The target is a DUF4174 domain-containing protein from Notoacmeibacter.

Target sequence: MSLPATGAASARCRHMIRTALILAAGFFAFDNLLPQVSPAHGRPLSTLKWEKRPLLIFAPDAGQADRQWSILQQSSDGLKDRDMVVLTITDRVDVRHGPAPTDLSAAGLRAYYDVPQDRYESILIGKDGTRKALWRDPVEAVAIFRIVDAMPMRQREMIDD

Starting minibinder sequence: SAEELAELREEYQDAQDALELPNIGPAERRAIRRAIRHYEEGTPGSLRLAQREFRQIRAEFWN

Predicted structure:
């Protein structure tokens, strides 16, 4: 028994499902107004999946991006220990910590994660590729680390070290 | 719904990826293979079961 593929709809909605209870009306409106996102073009950061935990810092300008990075930079050992990659996204993508992923596009990341140019938003992504947390203001490293340290894969890593 | 099916398709792809990870344990492998089998069966009941199984796998083994 074969299953039909509905892949584009899943990519559009995955990044919103963790907050879906609040945004249910938005999904209804998107169904009426937006075409499905193509799955062939909508999978950023795939080389990091199962290896790294990306933190995406979307900022309207370099000053706000640099402010968030300066807070996290003080904890670079903690970022490394947790296999994190820190990206700031303005009109360009800057890799602040960790290995550089390939094929980075600020416009592509904003489209996939639904973050417009004028909004500040940080998004934590687990090794499983799913969104774990979202912040609309600068966030301290300890708050991020608390979330990461509760993840099953992180807890196994700490035992196996 | 079409949205739910798209979500389930992504869970299926993640499960296939996870089977290839080094050091996957036997309990994780067994749970993943079961969920994949139910997804591939494709009936409405088996798809709902796969959805629950993928959710449990993610909570227990991933993140």
């Amino acid at each position: 028994m074969s299953l039909p593929a509905t892949g584009a709809a899943s990519a559009r909605c995955r990044h919103m499902i963790r907050t879906a209870l609040i945004l249910a009306a938005g999904f209804f409106a998107f169904d009426n107004l937006l075409p499905q996102v193509s799955p062939a073009h909508g999978r950023p950061l795939s080389t990091l999946k199962w290896e790294k935990r990306p933190l995406l810092i979307f900022a309207p300008d370099a000053g706000q991006a640099d402010r968030q990075w300066s807070i996290l930079q003080q904890s670079s050992d903690g970022l490394k220990d947790r296999d994190m990659v820190v990206l700031t996204i303005t009109d360009r993508v800057d890799v602040r910590h960790g290995p550089a992923p390939t094929d980075l596009s600020a416009a592509g990341l904003r489209a996939y994660y639904d973050v417009p140019q004028d909004r500040y938003e940080s998004i934590l992504i687990g090794k499983d590729g799913t969104r774990k947390a979202l912040w609309r203001d600068p966030v301290e490293a300890v708050a991020i680390f608390r979330i990461v340290d509760a993840m099953p894969m992180r807890q196994r890593e700490m035992i196996d070290d | 719904s079409a949205e739910e099916l798209a979500e389930l398709r992504e869970e299926y792809q993640d499960a296939q990826d996870a089977l290839e990870l080094p050091n996957i344990g036997p309990a994780e492998r067994r749970a993943i293979r079961r969920a994949i089998r139910h997804y591939e069966e494709g009936t409405p009941g088996s798809l709902r079961l796969a959805q629950r199984e993928f959710r449990q796998i993610r909570a227990e083994f991933w993140n």

All structures here are computed models, and the effects on binding are predicted from their interfaces rather than measured.

## Step 1: Asn63→Leu

The predicted outcome of Asn63→Leu is a loss of affinity. Asn63, the binder's last residue, hydrogen-bonds to target Lys132, makes a backbone hydrogen bond to Asp128, and rests against Lys132, Met151 and Pro152. Leucine is similar in size but lacks a hydrogen-bonding side chain, which may matter here, although the variant cannot be placed reliably on the target. The starting sequence remains the working design.

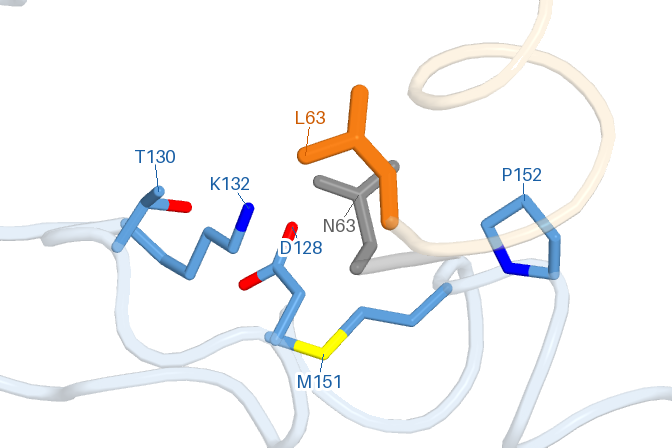
Asn63→Leu overlaid on the earlier pose, with the old side chain in gray, the new one in orange, and target Asp128, Lys132, Met151 and Pro152 in blue. These views use one predicted model apiece and draw its polar contacts as dashes; a bond that most other predictions lack is treated as absent in the text.

## Step 2: Asn63→Pro

Asn63→Pro is predicted to be strongly unfavorable for binding. Proline removes the amide that reaches target Lys132, and it also constrains the backbone and eliminates its NH group. This could compromise both terminal hydrogen bonds, but no dependable pose emerges to confirm it. The substitution is dropped.

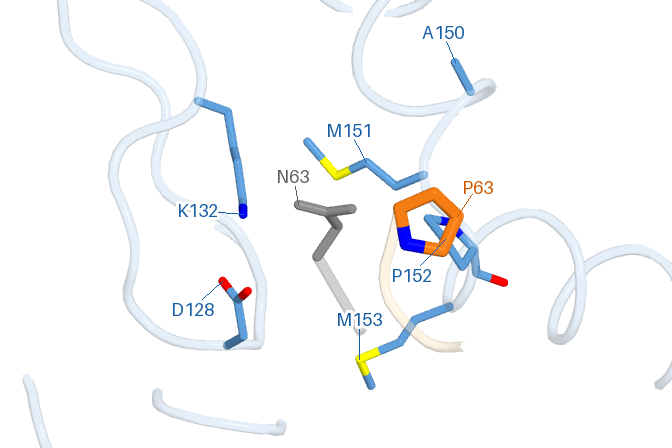
Asn63→Pro overlaid on the earlier pose, near target Asp128, Lys132 and Pro152.

## Step 3: Asp14→His

With Asp14→His, the modelled interface is likely far worse than that of the working design. Asp14, in the binder's first helix, forms a salt bridge with target Lys49 and lies against Trp50. The variant's placement is uncertain, but histidine offers the lysine no negative charge, a plausible reason for the decline. Asp14 stays.

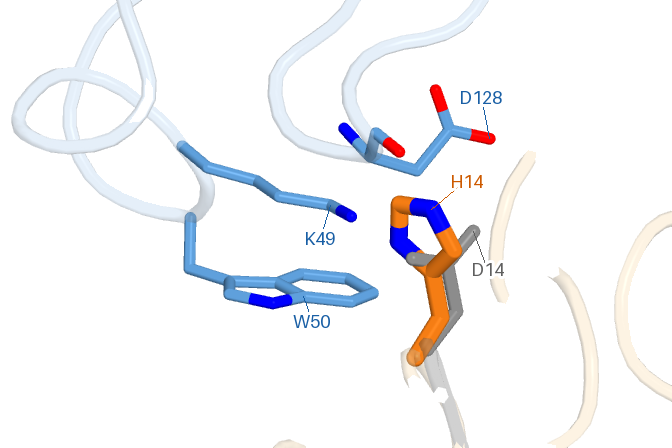
Asp14→His overlaid on the earlier pose, beside target Lys49, Trp50 and Asp128.

## Step 4: Ala18→Leu

The computed effect of Ala18→Leu on binding is unfavorable. One helical turn beyond Asp14, the binder's Ala18 sets its methyl group against target Trp50. Leucine is also nonpolar, so its bulk may be the difficulty, although the variant's binding geometry is unresolved. Alanine is retained.

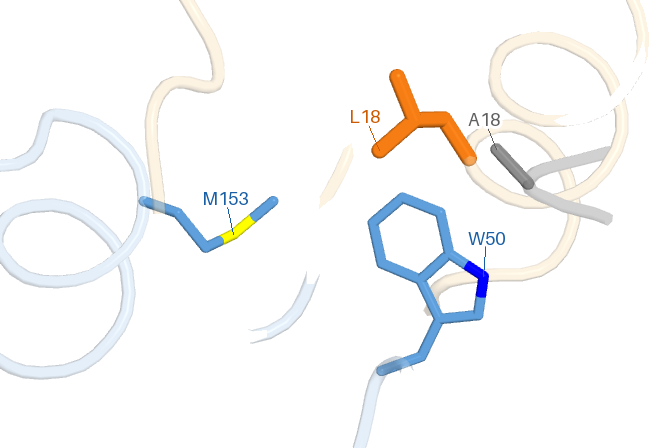
Ala18→Leu with target Trp50 and Met153.

## Step 5: Asn63→Asp

In the presence of Asn63→Asp, predicted binding is enhanced. The binder shifts, and Asp63 forms a salt bridge with target Arg53, a hydrogen bond to the backbone of Lys127 and a backbone hydrogen bond to Lys132. It also nestles against target Gly126, Lys127, Met151 and Met153. Aspartate keeps the shape of asparagine while adding a charge that probably suits these basic surroundings. This variant becomes the working design.

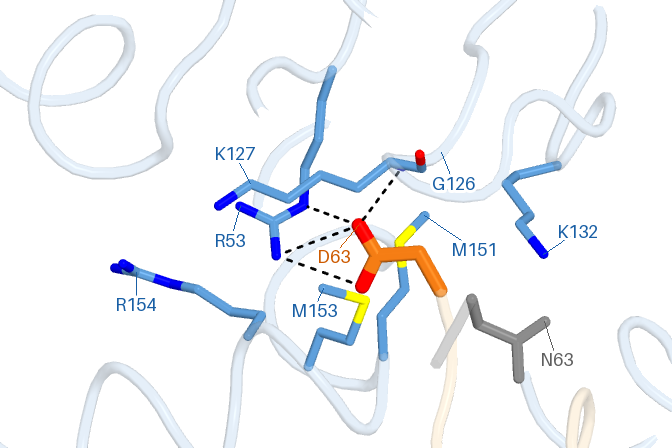
Asn63→Asp among target Arg53, Lys127, Lys132, Met151 and Met153.

## Step 6: Glu4→Val and Arg58→Gln

For Glu4→Val with Arg58→Gln, the prediction is a large loss of affinity. Binder Glu4, in the first helix, has no persistent partner on the target, whereas Arg58, in the third, forms a salt bridge with target Asp128 and leans on Thr130. Losing that charge pair is the likelier cause, but the substitutions come together and yield no trustworthy pose. Neither is kept.

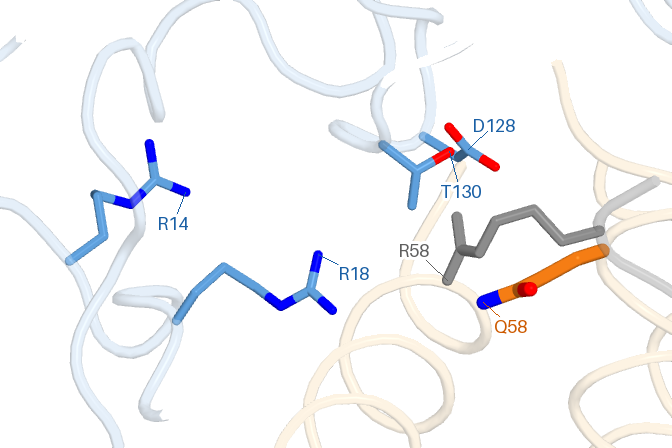
Arg58→Gln with target Arg14, Arg18, Asp128 and Thr130.

## Step 7: Glu10→Ile

Glu10→Ile is expected to be unfavorable for binding. Glu10, in the binder's first helix, pairs with target Arg43 in a salt bridge. In the shifted pose, isoleucine only grazes that arginine, apparently giving up an electrostatic attraction for very little packing. The working design keeps Glu10.

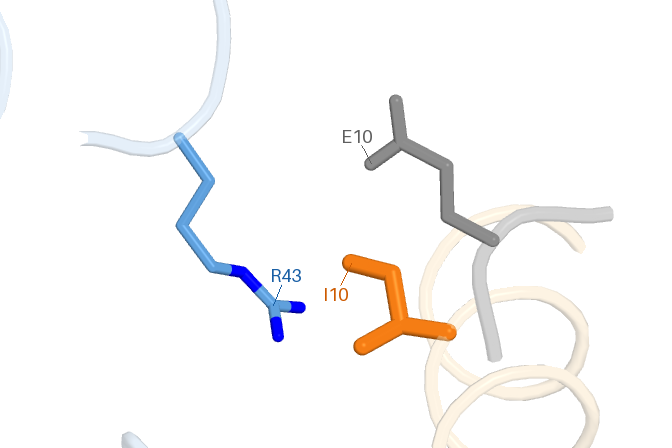
Glu10→Ile beside target Arg43.

## Step 8: Arg58→Lys

The interface computed for Arg58→Lys is likely much poorer than that of the working design. Lysine preserves the charge facing target Asp128, yet the binder no longer settles into a convincing position. Charge alone therefore seems insufficient: arginine's longer reach and flat guanidinium group may be needed to engage both Asp128 and Thr130 of the target. Arg58 stays.

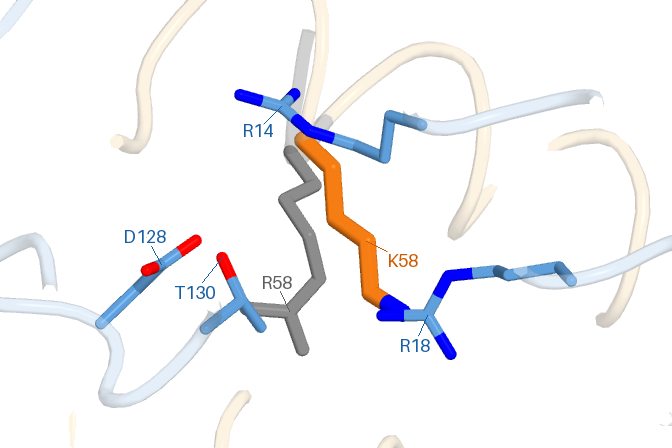
Arg58→Lys overlaid on the earlier pose, near target Asp128 and Thr130.

## Step 9: Gly25→Pro

Gly25→Pro has a favorable predicted effect on binding. Gly25, in the loop before the binder's second helix, makes no lasting contact with the target, but proline rests against target Arg156 as the pose adjusts. Its ring supplies a packing surface that glycine lacks and may also stiffen the loop. Pro25 joins Asp63 in the working design.

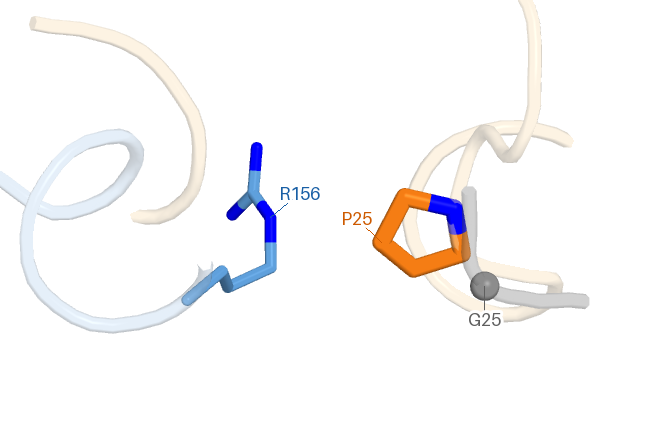
Gly25→Pro beside target Arg156.

## Step 10: Leu21→Lys

With Leu21→Lys, modelled binding appears greatly diminished. Both side chains reach target Trp50 from the loop after the binder's first helix, but with lysine the binder moves and its Asp17 loses contact with that ring. A flexible, charged side chain probably covers the indole less well than a branched, nonpolar one. Leucine is retained.

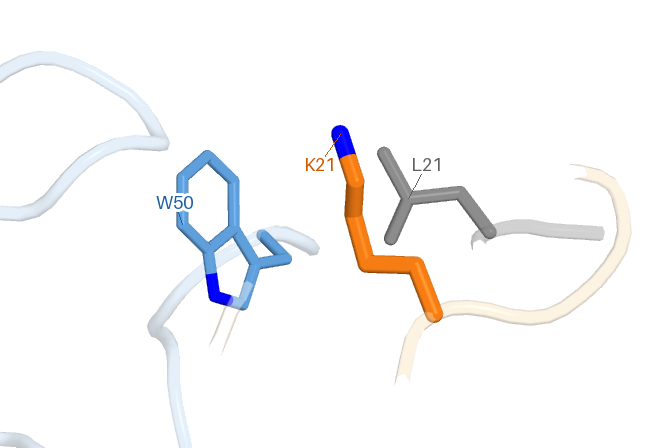
Leu21→Lys beside target Trp50.

## Step 11: Ala18→Arg and Glu28→Asp

The predicted outcome of Ala18→Arg with Glu28→Asp is a large drop in affinity. Binder Arg18 still touches target Trp50 but brings a positive charge close to target Arg156. In the binder's second helix, Glu28 forms a salt bridge with that same arginine, which the shorter aspartate fails to maintain. The pose shifts, separating binder Asp17 from target Trp50 and binder Arg58 from target Thr130. Repulsion and lost reach may both contribute, and neither substitution is carried forward.

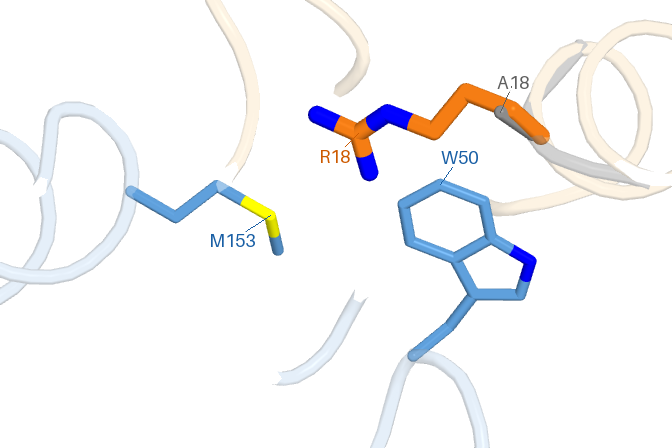
Ala18→Arg near target Trp50 and Met153, with the old binder overlaid on the new pose.

## Step 12: Asp17→Gln and Leu21→Asp

Together, Asp17→Gln and Leu21→Asp are predicted to be highly unfavorable for binding. Binder Gln17 adds a hydrogen bond to target Trp50, but Asp21 gives up leucine's contact with the ring. As the binder moves, its Asp63 gains hydrogen bonds to the target backbone at Met153 and Arg154 and loses its packing against Arg53. The new polar contacts may not compensate for the missing nonpolar cover on the tryptophan. The working design is unchanged.

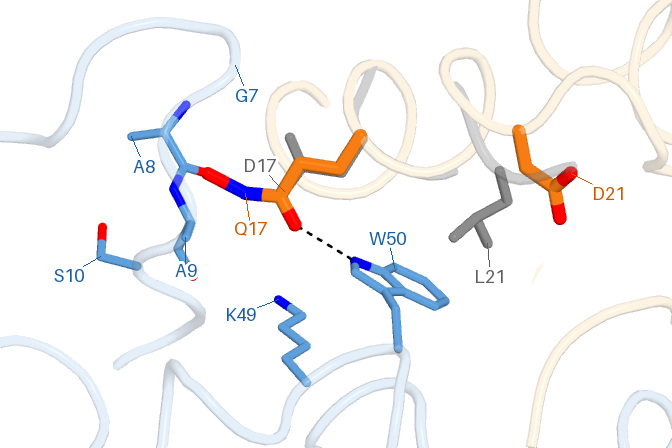
Asp17→Gln and Leu21→Asp near target Lys49 and Trp50, with the old binder overlaid on the new pose.

## Step 13: Asp17→Glu and Ala59→Lys

With Asp17→Glu and Ala59→Lys, the modelled interface is likely better than that of the working design. Asp17, in the binder's first helix, only lies against target Trp50. In a shifted pose, the longer glutamate keeps that contact and adds a hydrogen bond to Trp50 and a salt bridge with target Lys49. Binder position 59, in the third helix, merely brushes target Pro152 before and after. The contacts point to Glu17, although the two effects are not separated, and both substitutions enter the working design.

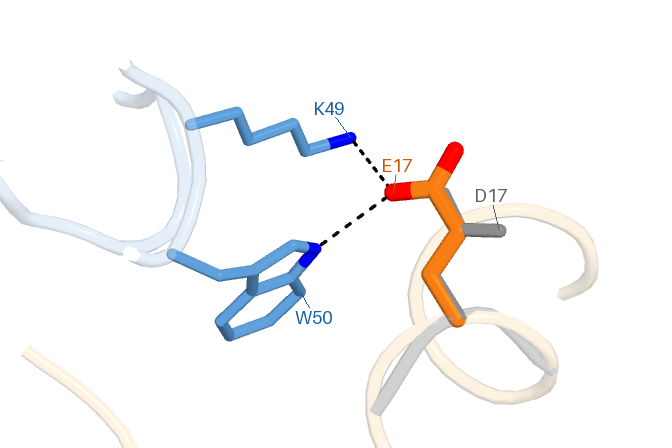
Asp17→Glu beside target Lys49 and Trp50, with the old binder overlaid on the new pose.

## Step 14: Phe61→Ile

The computed effect of Phe61→Ile on binding is strongly unfavorable. At the end of the binder's third helix, either residue makes a backbone hydrogen bond to target Arg156. The pose shifts, but the contacts do not explain the loss. Phe61 is kept.

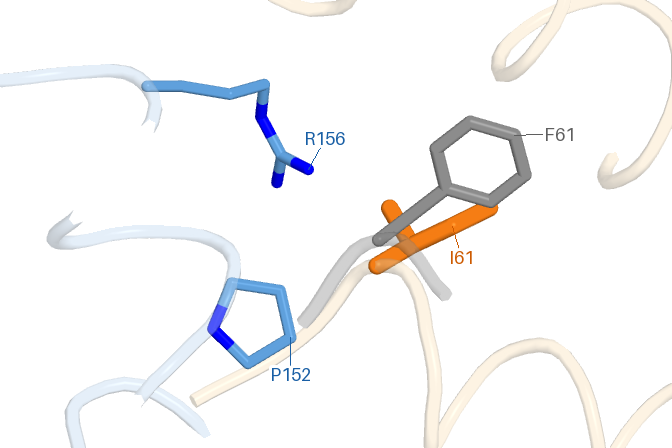
Phe61→Ile with target Pro152 and Arg156.

## Step 15: Gln16→Ser and Glu28→Val

In the presence of Gln16→Ser and Glu28→Val, predicted binding is much weaker. Binder position 16, in the first helix, has no stable target contact in either form. Valine at position 28 forfeits the salt bridge with target Arg156 and instead meets Trp50 in a different binding arrangement. This suggests that Glu28 helps orient the binder, though its effect is not isolated. Both substitutions are discarded.

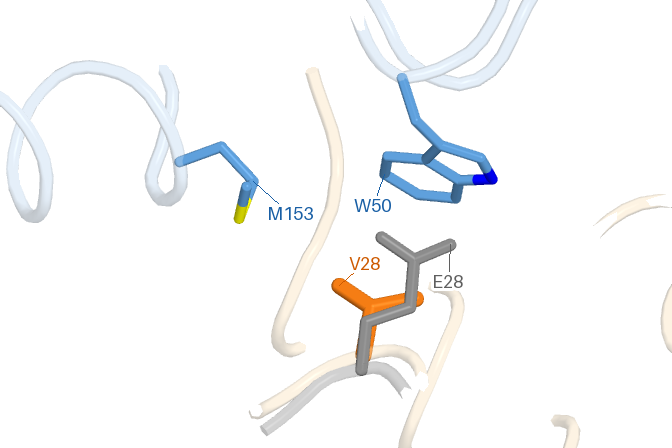
Glu28→Val near target Trp50 and Met153, with the old binder overlaid on the new pose.

## Step 16: Glu10→Asp and Leu21→Tyr

For Glu10→Asp with Leu21→Tyr, a large loss of affinity is predicted. Binder Glu10 by now only skims target Arg14 and Arg43, and aspartate holds no consistent contact. Binder Tyr21 stays against target Trp50 and adds a hydrogen bond to Glu51, but the pose moves and binder Asp63 no longer packs against target Arg53. The larger ring may displace the binder, although a cost from Asp10 cannot be excluded. Neither substitution is retained.

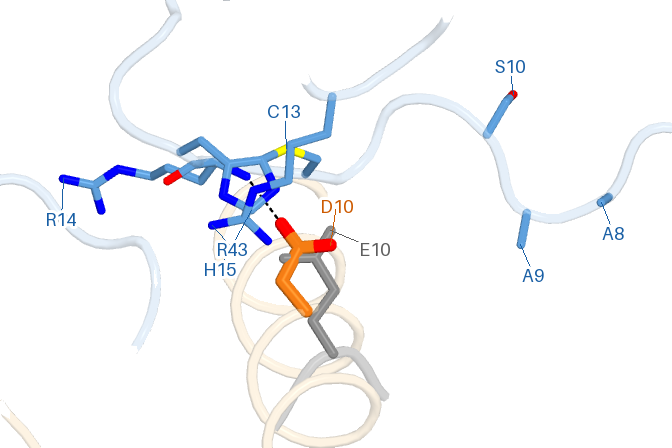
Glu10→Asp with target Arg14, His15 and Arg43.

## Step 17: Glu17→Gln

Glu17→Gln is expected to be unfavorable for binding. Glutamine still lies against target Trp50 and hydrogen-bonds to it, but the salt bridge with target Lys49 becomes an ordinary hydrogen bond. The binder also shifts, costing its Asp63 the packing against target Arg53. Because glutamine and glutamate have nearly the same shape, the comparison suggests that the charge itself matters. Glu17 stays.

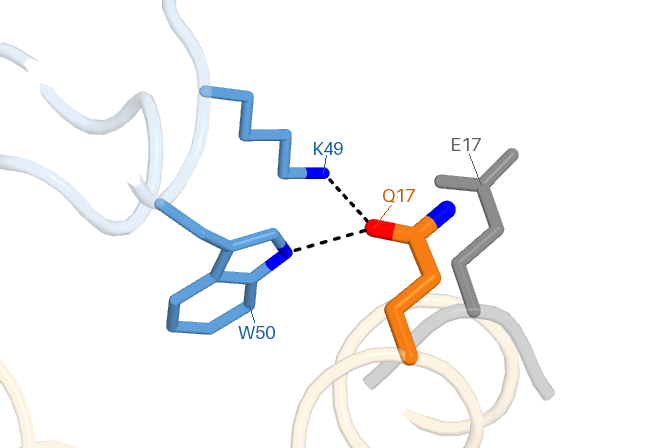
Glu17→Gln beside target Lys49 and Trp50.

## Step 18: Glu17→Trp and Phe61→Ile

The interface computed for Glu17→Trp with Phe61→Ile is likely far worse than that of the working design. Binder Trp17 touches target Trp50 but loses both the hydrogen bond to it and the salt bridge with Lys49, while Ile61 keeps the backbone hydrogen bond to target Arg156. In the shifted pose, binder Glu10 regains its salt bridge with target Arg43, and binder Asp14 its contact with Trp50. Since Phe61→Ile alone carries a large predicted penalty, the share due to Trp17 is unclear. Both are rejected.

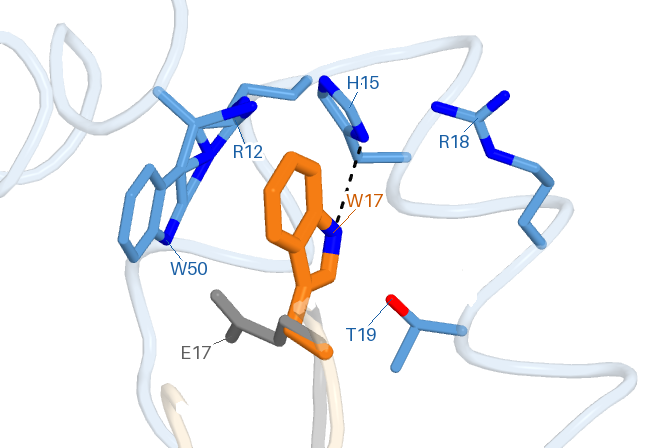
Glu17→Trp with target Arg12, His15, Arg18 and Trp50, the old binder overlaid on the new pose.

## The final design and the target's preferences

The best design of the series carries Asp17→Glu, Gly25→Pro, Ala59→Lys and Asn63→Asp. It is predicted to bind far better than the starting design, and its interface is modelled with confidence.

Final sequence: SAEELAELREEYQDAQEALELPNIPPAERRAIRRAIRHYEEGTPGSLRLAQREFRQIRKEFWD

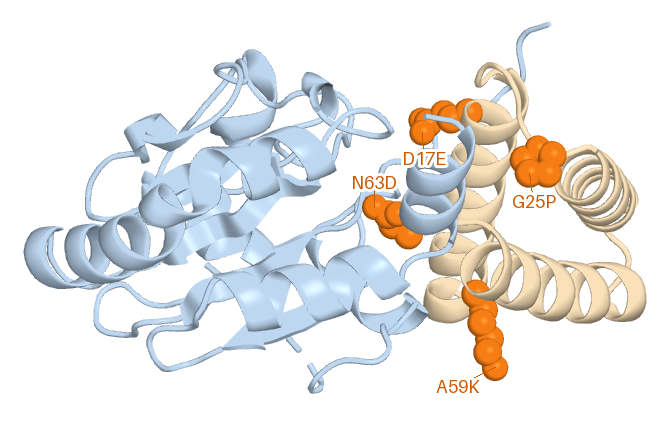
The whole final complex, with the target in pale blue, the binder in pale orange and the side chains that differ from the start as orange spheres.

The predictions favor a binder that covers target Trp50 with compact nonpolar groups and meets the target's basic residues with acidic ones. Binder Ala18 and Leu21 provide the cover, while Asp14 and Glu17 pair with target Lys49, the glutamate also hydrogen-bonding to Trp50. Target Arg156 is held by the binder's Pro25 ring, Glu28 carboxylate and Phe61 backbone. Near the binder's C terminus, Arg58 pairs with target Asp128, Trp62 (never varied) lies against target Trp50 and Asp128, and the short, acidic Asp63 engages target Arg53 and the loop around Lys127.

On the binder, the predictions disfavor removing the negative charge at positions 10, 14, 17 or 63, enlarging Ala18, or putting a charge at position 21. Shortening or neutralizing Glu28 and placing tyrosine at 21 also look costly, though only paired substitutions support this. Even the apparently mild Arg58→Lys and Phe61→Ile bring large predicted losses, so arginine and phenylalanine remain the favored side chains at those positions.